Designing a nanobody against a bacterial haloacid dehalogenase

The target is a bacterial haloacid dehalogenase: MSIKNIIFDLGGVILEIDYRRTYDAFHKLGASNLDKLYSSLAQDVFFDDFETGKITSELFRATINDRLNIKVSDNQFDNAWNAMLVDLPRDRLELIKSLQKKYKVFLLSNANAIHIDAVFSMCHQLYGFNVFQDYFDKDYYSYQIGKRKPHPEAFLHVMHENKIQANETLFVDDVLQNIQGAQCVDLHVMHIDKNRSIFNVVDFL

The starting binder is a nanobody, numbered sequentially like the target: EVQLVESGGGLVQAGGSLRLSCVASGITISSSIMAWYRQPPGNERDWVATIGQRGKISADSVKGRFTVSRDNAKNTLYLQMNSLEPEDTATYYCWDYDEKIWGQGTLVTVSS

Backbone model:
């Protein structure tokens, strides 16, 4: 069985993320109940609703301001919320571009509108263009398609829209639950962890 | 002619367990991607768990408490539900992703 298609996650695979930076940024804004923010990020339907586009950025900011007992401007909020977005390394992007010569390459990211706006701004500042439109055959964001990993419909959406077969497709992600969801729809998987980075993808091709 | 029939629902006290069954006819479930969904009263249908050829996954809200499985000889999909909570009260539906069909549903009521 040969691989013809690759689906990449964004955060923790291509984009460097550090959740502590957002924690620290909200702490500096005077936030209380920061433990509530972390538990909400991990297991809260409200955050899933934001990542699937069911709530607006305005409602998200208002709700989190209230939960953290702060009253900050949208700009202050977004600076703290986006603080976790560290870097978009060139060598990872060049790997992806090189893979396009031989494979169809897709992005499937659990993301929200505030973060993705910031990622596109970072991309323009670092590289002068939107690399995601050029380096991927198609890029997918959960808040835009209304479906998030590990829900099977997120993976099925990508496969059906692009008419690609699960048994010819490799899914690459750092979140074990997403890997398990992809296996559930018969995708081949590569789990990124402390012993493996995106640069190991060639060993799975 | 494809049919999915759920059973095993009922009234159970919080902390209890139930096993739901979904018997399939007209398809072979071992080659299908099958799922359980639930619809709490007055709410939309929510994904619970999915099983395919290479693995299975449960939603975060039920992880560690609910387990999907199947018996290929009986052409039957199961949902083992442990440590039930009142919030698990819903009609539970079996779903086939390939055929895009639902079962009739089986009601689970969890009392406090």
């Amino acid at each position: 069985m040969s691989i013809k298609n690759i689906i990449f996650d964004l955060g923790g695979v291509i984009l460097e993320i550090d959740y502590r930076r957002t924690y620290d940024a909200f702490h500096k804004l005077g936030a209380s109940n920061l433990d509530k923010l972390y538990s909400s990020l991990a297991q809260d339907v409200f955050f899933d609703d934001f990542e699937t586009g069911k709530i607006t950025s305005e409602l998200f900011r208002a709700t989190i301001n209230d939960r953290l007992n702060i009253k900050v401007s949208d700009n202050q909020f977004d600076n703290a919320w986006n603080a976790m977005l560290v870097d978009l390394p060139r060598d990872r992007l060049e790997l992806i571009k090189s893979l396009q010569k031989k494979y169809k390459v897709f992005l499937l990211s659990n993301a929200n509108a505030i973060h993705i706006d910031a990622v596109f701004s970072m991309c323009h500042q670092l590289y002068g263009f939107n690399v995601f439109q050029d380096y991927f055959d198609k890029d997918y964001y959960s808040y835009q398609i209304g479906k998030r990993k590990p829900h099977p419909e997120a993976f099925l959406h990508v496969m059906h829209e692009n008419k690609i077969q699960a048994n010819e497709t490799l899914f690459v992600d750092d979140v074990l639950q997403n890997i398990q969801g992809a296996q559930c729809v018969d995708l081949h998987v590569m789990h990124i962890d402390k012993n493996r980075s995106i640069f190991n993808v060639v060993d799975f091709l | 002619e494809v049919q999915l029939v759920e059973s095993g629902g009922g009234l159970v006290q919080a902390g209890g367990s139930l096993r739901l069954s979904c018997v399939a006819s007209g398809i072979t479930i071992s080659s299908s991607i099958m799922a359980w969904y639930r619809q709490p009263p007055g709410n939309e249908r929510d994904w619970v768990a999915t099983i395919g050829q290479r693995g299975k996954i449960s939603a975060d809200s039920v992880k560690g408490r609910f387990t999907v499985s199947r018996d290929n000889a009986k052409n039957t999909l199961y949902l083992q539900m442990n440590s039930l909570e009142p919030e698990d009260t819903a009609t539970y539906y079996c779903w086939d992703y390939d055929e895009k069909i639902w079962g009739q549903g089986t009601l689970v009521t969890v009392s406090s």

All complexes here are computer models, and every binding outcome is a prediction drawn from them, not a measurement.

The first design combines T50L and G55P in the binder's CDR2. T50 rests against target P152 and C184, while G55 only grazes Q183 and C184. The result is a large predicted loss, and the model cannot place the binder reliably. Leucine may crowd the interface or proline may distort the loop, but the pair cannot tell us which. The starting sequence remains the current lead.

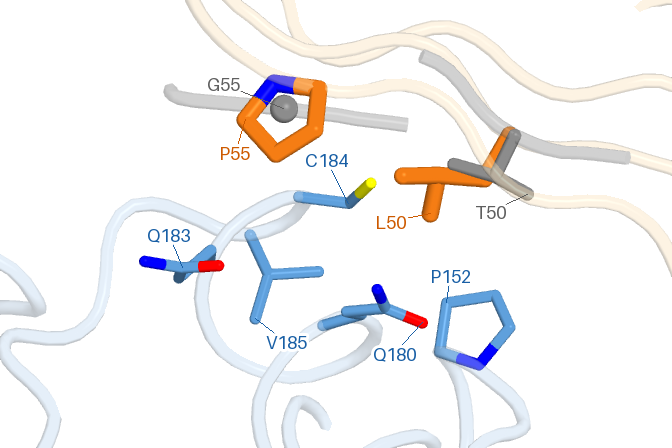
T50L and G55P beside target P152, Q183 and C184, with old side chains gray, new ones orange and target residues blue. These views use one predicted model apiece and draw its polar contacts as dashes; only those that persist from model to model count as bonds in the text.

K56Y changes a CDR2 lysine that brushes target C184. Predicted affinity is much lower, and no dependable pose emerges. So light a contact does not explain the drop, though a bulky ring may be hard to accommodate in this loop.

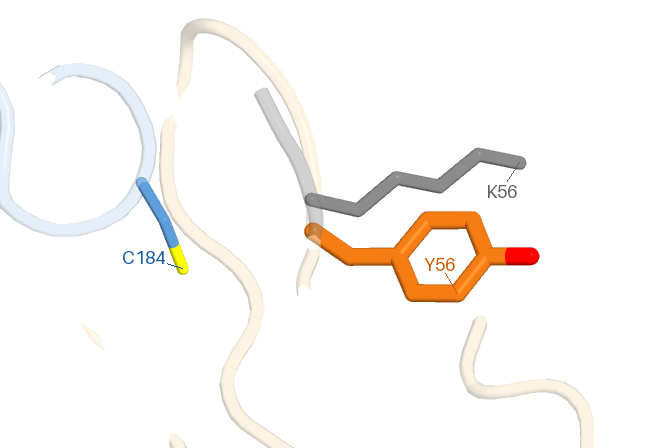
K56Y beside target C184.

I33L alters a CDR1 residue that lies against target V185. It brings a large predicted gain and becomes the current lead. L33 reaches both C184 and V185. Binder I57 also picks up P152 and K63 meets Q177, while Q53 gives up a backbone hydrogen bond to D186 and R54 leaves Q183. Leucine is the same size as isoleucine but branches farther from the backbone, which probably fits this nonpolar patch better.

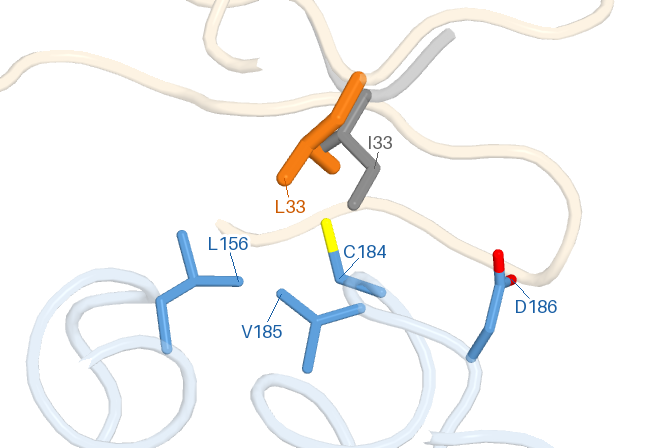
I33L with target L156, C184, V185 and D186.

Next, T50L is tested alone, replacing the threonine that contacts target P152 and C184. The design scores far below the current lead, without a well-defined binding mode. This substitution is therefore enough for a large predicted loss, probably because the space is too tight for leucine. The effect of G55P on its own remains unknown.

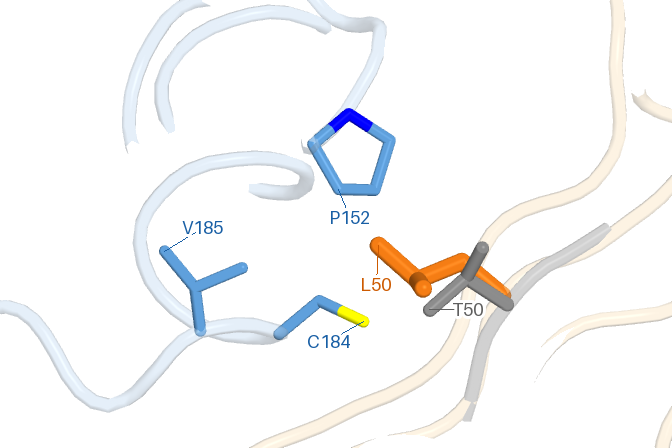
T50L laid onto the earlier pose, with target P152, C184 and V185.

Y97F removes the hydroxyl from a CDR3 tyrosine that sits against target P152, E153 and L156. It is predicted to diminish binding. F97 keeps these partners, but the binder loses the I57 contact with P152 and the K63 contact with Q177. The hydroxyl may suit the polar surroundings of E153 and help seat the binder, although no specific hydrogen bond is evident.

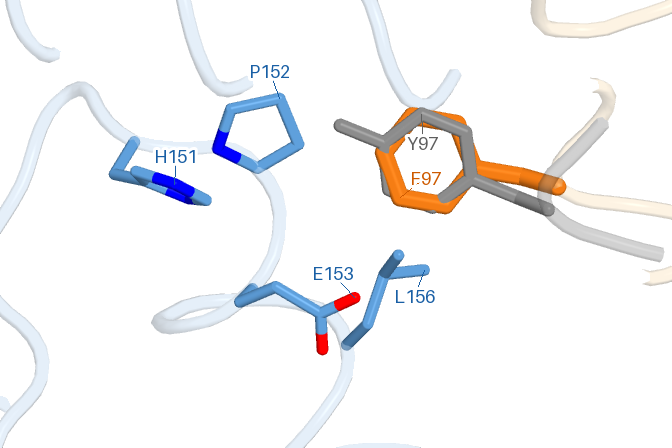
Y97F with target H151, P152, E153 and L156.

Y97R exchanges the same ring, with its contacts to target P152, E153 and L156, for a flexible, positively charged chain. This is predicted to be very damaging, and the binder's placement becomes uncertain. Arginine could in principle pair with E153, but that evidently does not make up for the ring in the model.

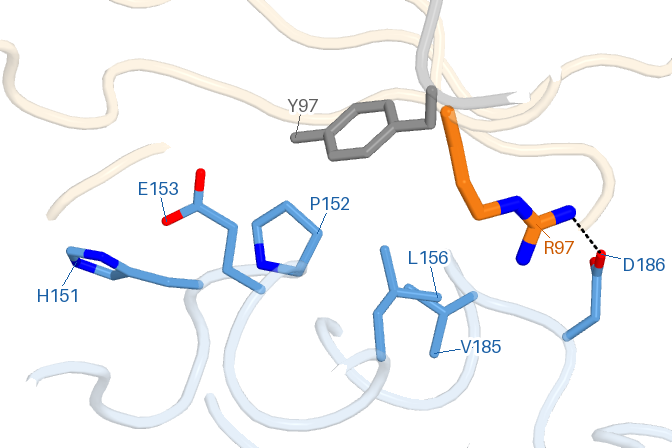
Y97R near target P152, E153 and L156.

K56N and Y97D arrive together. Binder K56 lightly touches target Q180 and C184, and Y97 covers P152, E153 and L156. Predicted affinity is far lower. N56 just reaches C184, and D97 retains only a faint contact with L156. Lost ring packing and a negative charge near E153 are plausible causes, but K56N may contribute too.

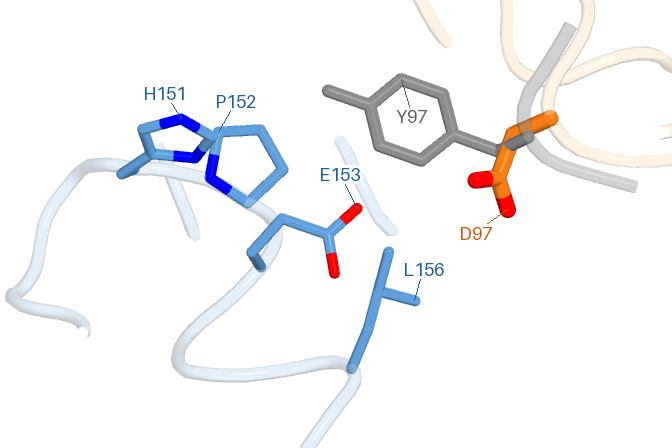
Y97D with target H151, P152, E153 and L156.

The following design pairs I29V in CDR1 with Q53R in CDR2. I29 has no stable contact with the target, and Q53 only skims C184 and D186. The pair is predicted to boost binding, and both substitutions enter the current lead. V29 also stays clear of the target, whereas R53 forms a salt bridge with D186. That charge pairing is the likelier explanation, though neither substitution is tested alone.

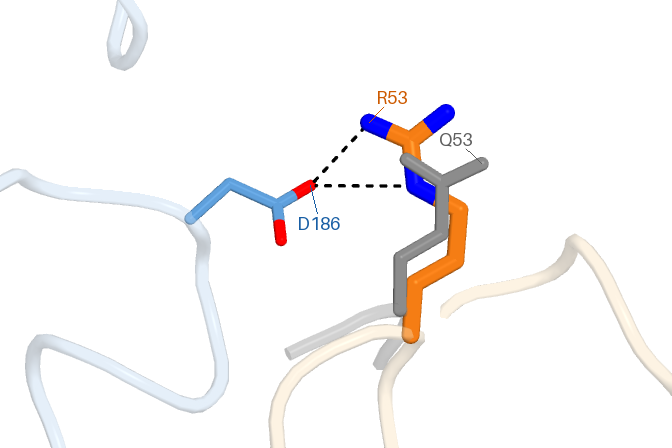
Q53R beside target D186.

G55T adds a side chain to the CDR2 glycine that grazes target C184. A large predicted loss follows. T55 does pack against Q183 and C184, and binder D60 gains a salt bridge with R148. However, L33 loses V185, T50 loses C184, and R54 no longer rests on D186. The added bulk or reduced backbone freedom seems to unseat neighboring residues, so new contacts need not mean a better design.

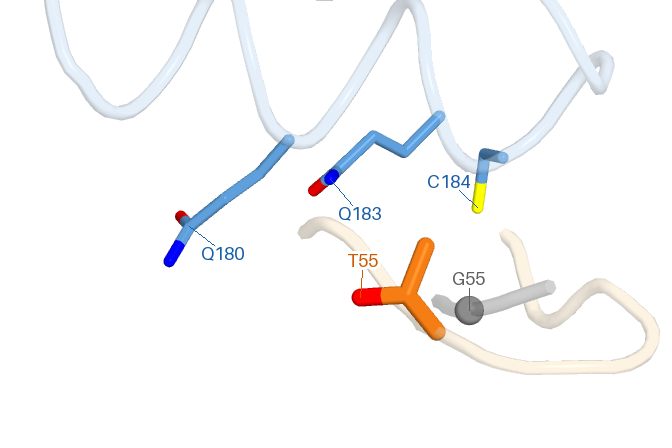
G55T with target Q180, Q183 and C184.

L33I restores the original CDR1 residue, and G52R accompanies it in CDR2. Beforehand, L33 contacts target V185 and G52 sits at the edge of C184. The combination is predicted to be highly damaging and yields no reliable pose. The reversal undoes an earlier predicted gain, and arginine may not fit where glycine lay, but their shares cannot be separated.

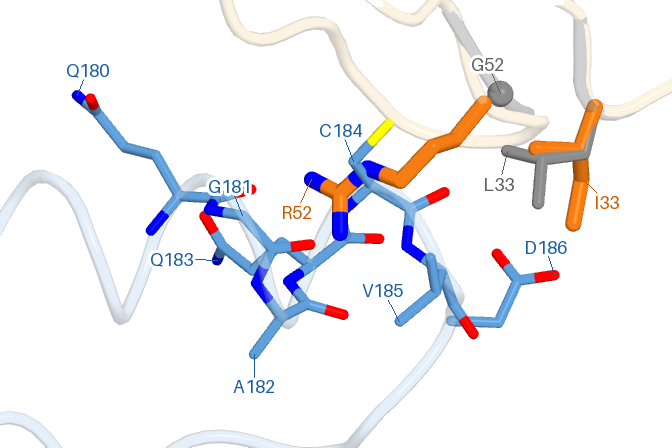
G52R and L33I laid onto the earlier pose, with target residues Q180 through D186.

Y97N puts a small, neutral amide in place of the binder ring lying on target P152, E153 and L156. It scores below the current lead. N97 makes only a glancing contact with L156, so lost packing is the likely cost. The predicted loss is milder than with arginine or the aspartate-containing pair, which hints that charge is unwelcome here.

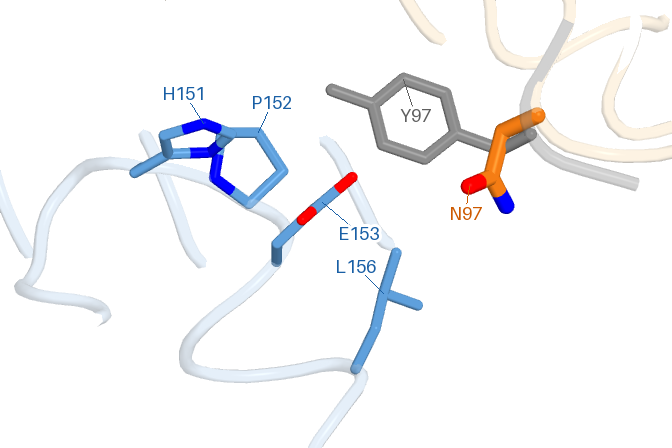
Y97N with target H151, P152, E153 and L156.

L33A shortens the CDR1 side chain that meets target V185. Predicted affinity is much lower. A33 scarcely reaches C184, the binder shifts on the target, and I57 loses P152. Leucine appears to act as a support that holds other parts of the interface in position.

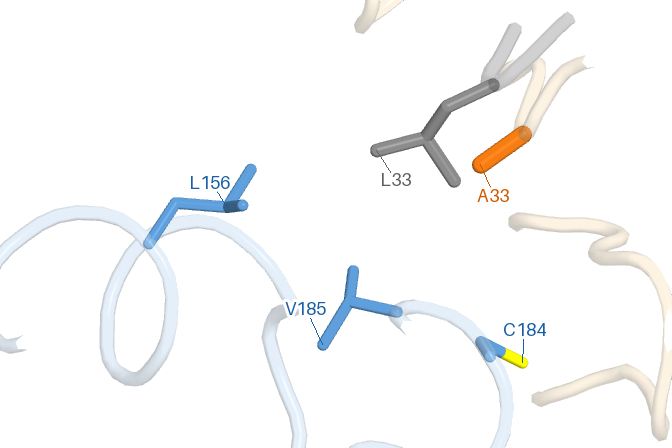
L33A with target L156, C184 and V185.

L33F instead enlarges that side chain next to target V185. This too gives a large predicted loss. F33 keeps V185 and extends to L156, but binder Y97 loses E153. The ring may intrude on the tyrosine, which also uses L156. Taken with isoleucine and alanine, this suggests that position 33 depends on size and shape as well as nonpolar character.

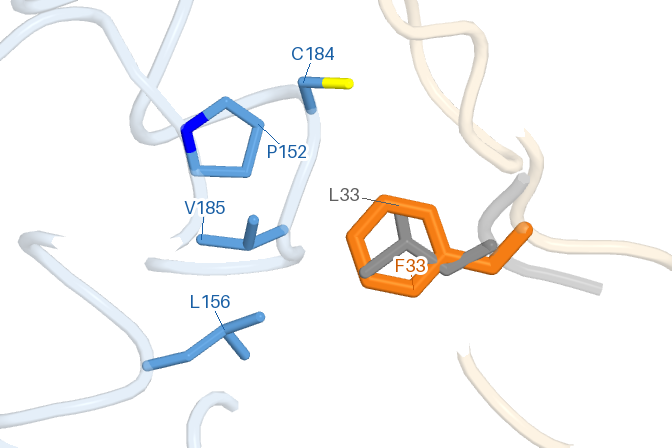
L33F with target P152, L156, C184 and V185.

I57L and Y97W are made together. I57, in CDR2, nestles among target P150, P152, G181 and C184, while Y97 contacts P152, E153 and L156. The design scores far below the current lead, and the model finds no convincing arrangement. Both substitutions reshape side chains that meet P152, so either or both could spoil the fit.

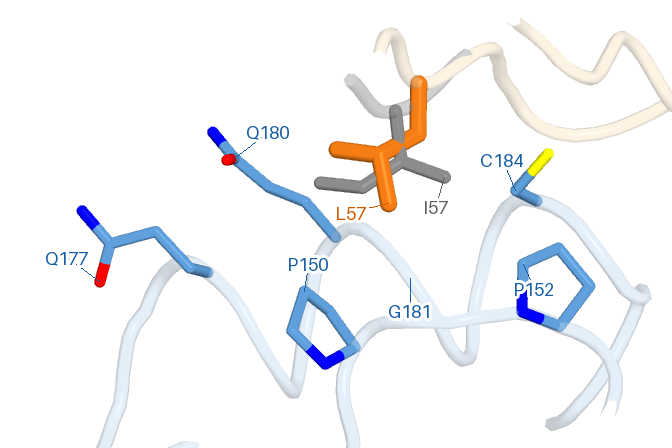
I57L among target P150, P152, Q177, Q180, G181 and C184.

M34L changes a CDR1 methionine that makes no lasting contact with the target. It is predicted to be advantageous and joins the current lead. L34 makes no such contact either, so the interface does not explain the gain. This position usually points into a nanobody's core, where leucine might steady the loop carrying L33.

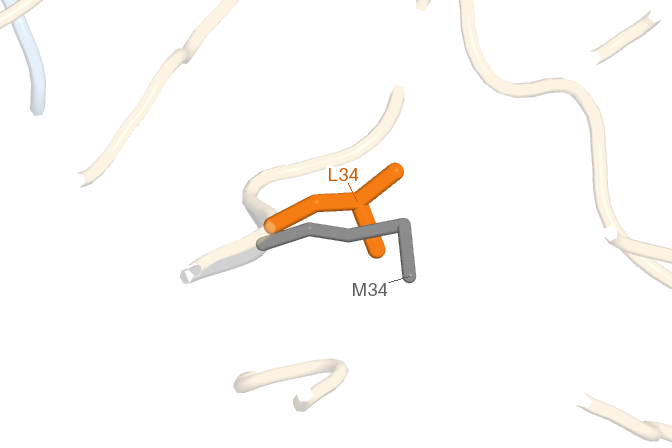
M34L, with no target residue close enough to be drawn.

I57E introduces an acid in place of the binder isoleucine surrounded by target P150, P152, G181 and C184. It is predicted to diminish binding sharply, leaving no trustworthy pose. Burying a charge against this largely nonpolar surface would mean stripping it of water with no opposite charge in return, which is the probable penalty.

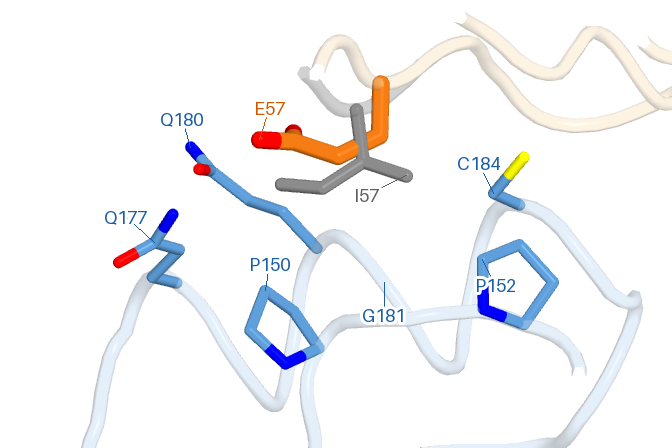
I57E among target P150, P152, Q177, Q180, G181 and C184.

R54Y replaces a CDR2 arginine that lies against target D186 and hydrogen-bonds to the backbone of D186 and L187. Predicted affinity is lower. Y54 still rests on D186, but the hydrogen bonds are gone. Tyrosine apparently can cover the surface without matching arginine's reach and its supply of hydrogen-bond donors.

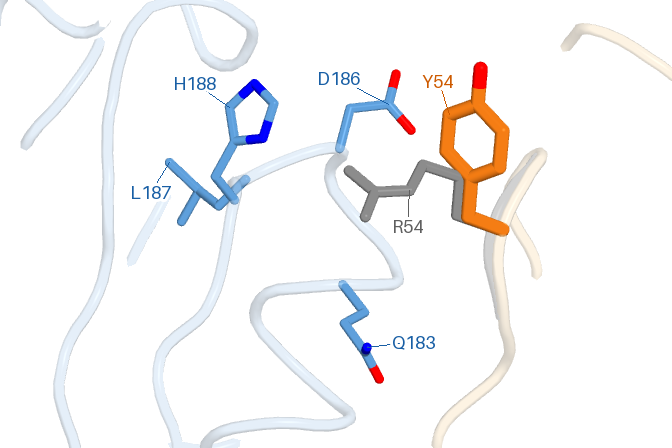
R54Y with target Q183, D186, L187 and H188.

The best design overall is the one reached with M34L. It carries I29V, I33L, M34L and Q53R, and its predicted affinity is far higher than that of the starting nanobody, with a confidently modeled interface.

Its sequence is: EVQLVESGGGLVQAGGSLRLSCVASGITVSSSLLAWYRQPPGNERDWVATIGRRGKISADSVKGRFTVSRDNAKNTLYLQMNSLEPEDTATYYCWDYDEKIWGQGTLVTVSS

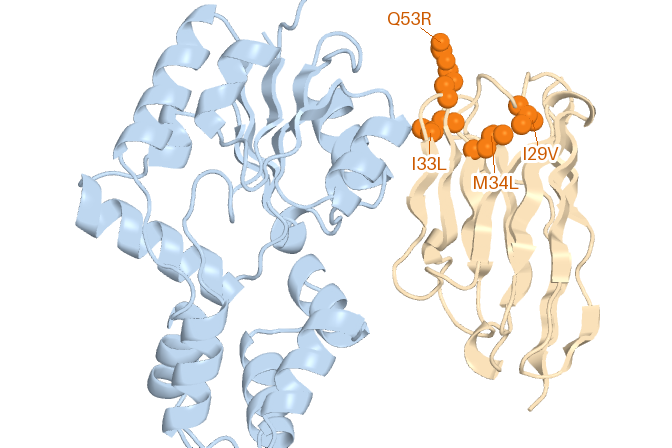
The whole final complex, with the target pale blue, the binder pale orange and side chains that differ from the start shown as orange spheres.

For this target, the predictions favor a close, mostly nonpolar fit around P152, C184 and V185. At binder position 33, leucine covers C184 and V185 and is preferred to isoleucine, alanine or phenylalanine. Position 57 is best left as isoleucine against P150, P152, G181 and C184, and a compact threonine suits position 50, between P152 and C184. At position 97, tyrosine is favored for its ring on P152, E153 and L156, and apparently for its hydroxyl. Framework W47 adds packing on H151 and P152, though it is never varied.

Near target D186, the predictions favor arginine. Binder R54 supplies hydrogen bonds to the backbone of D186 and L187. The support for R53 is weaker, since it arrives together with V29 and its salt bridge is not among the main contacts of the final model. Away from the interface, leucine is preferred to methionine at position 34. Framework D60 ends up close to the like-charged target D48, a possible liability that remains untested.

The models argue against extra bulk at binder positions 33, 50 and 56, a negative charge at 57, and a charged or small residue at 97. They also favor keeping glycine at 55 and, less certainly, at 52. Above all, they disfavor gaining a local contact at the expense of the packing around it.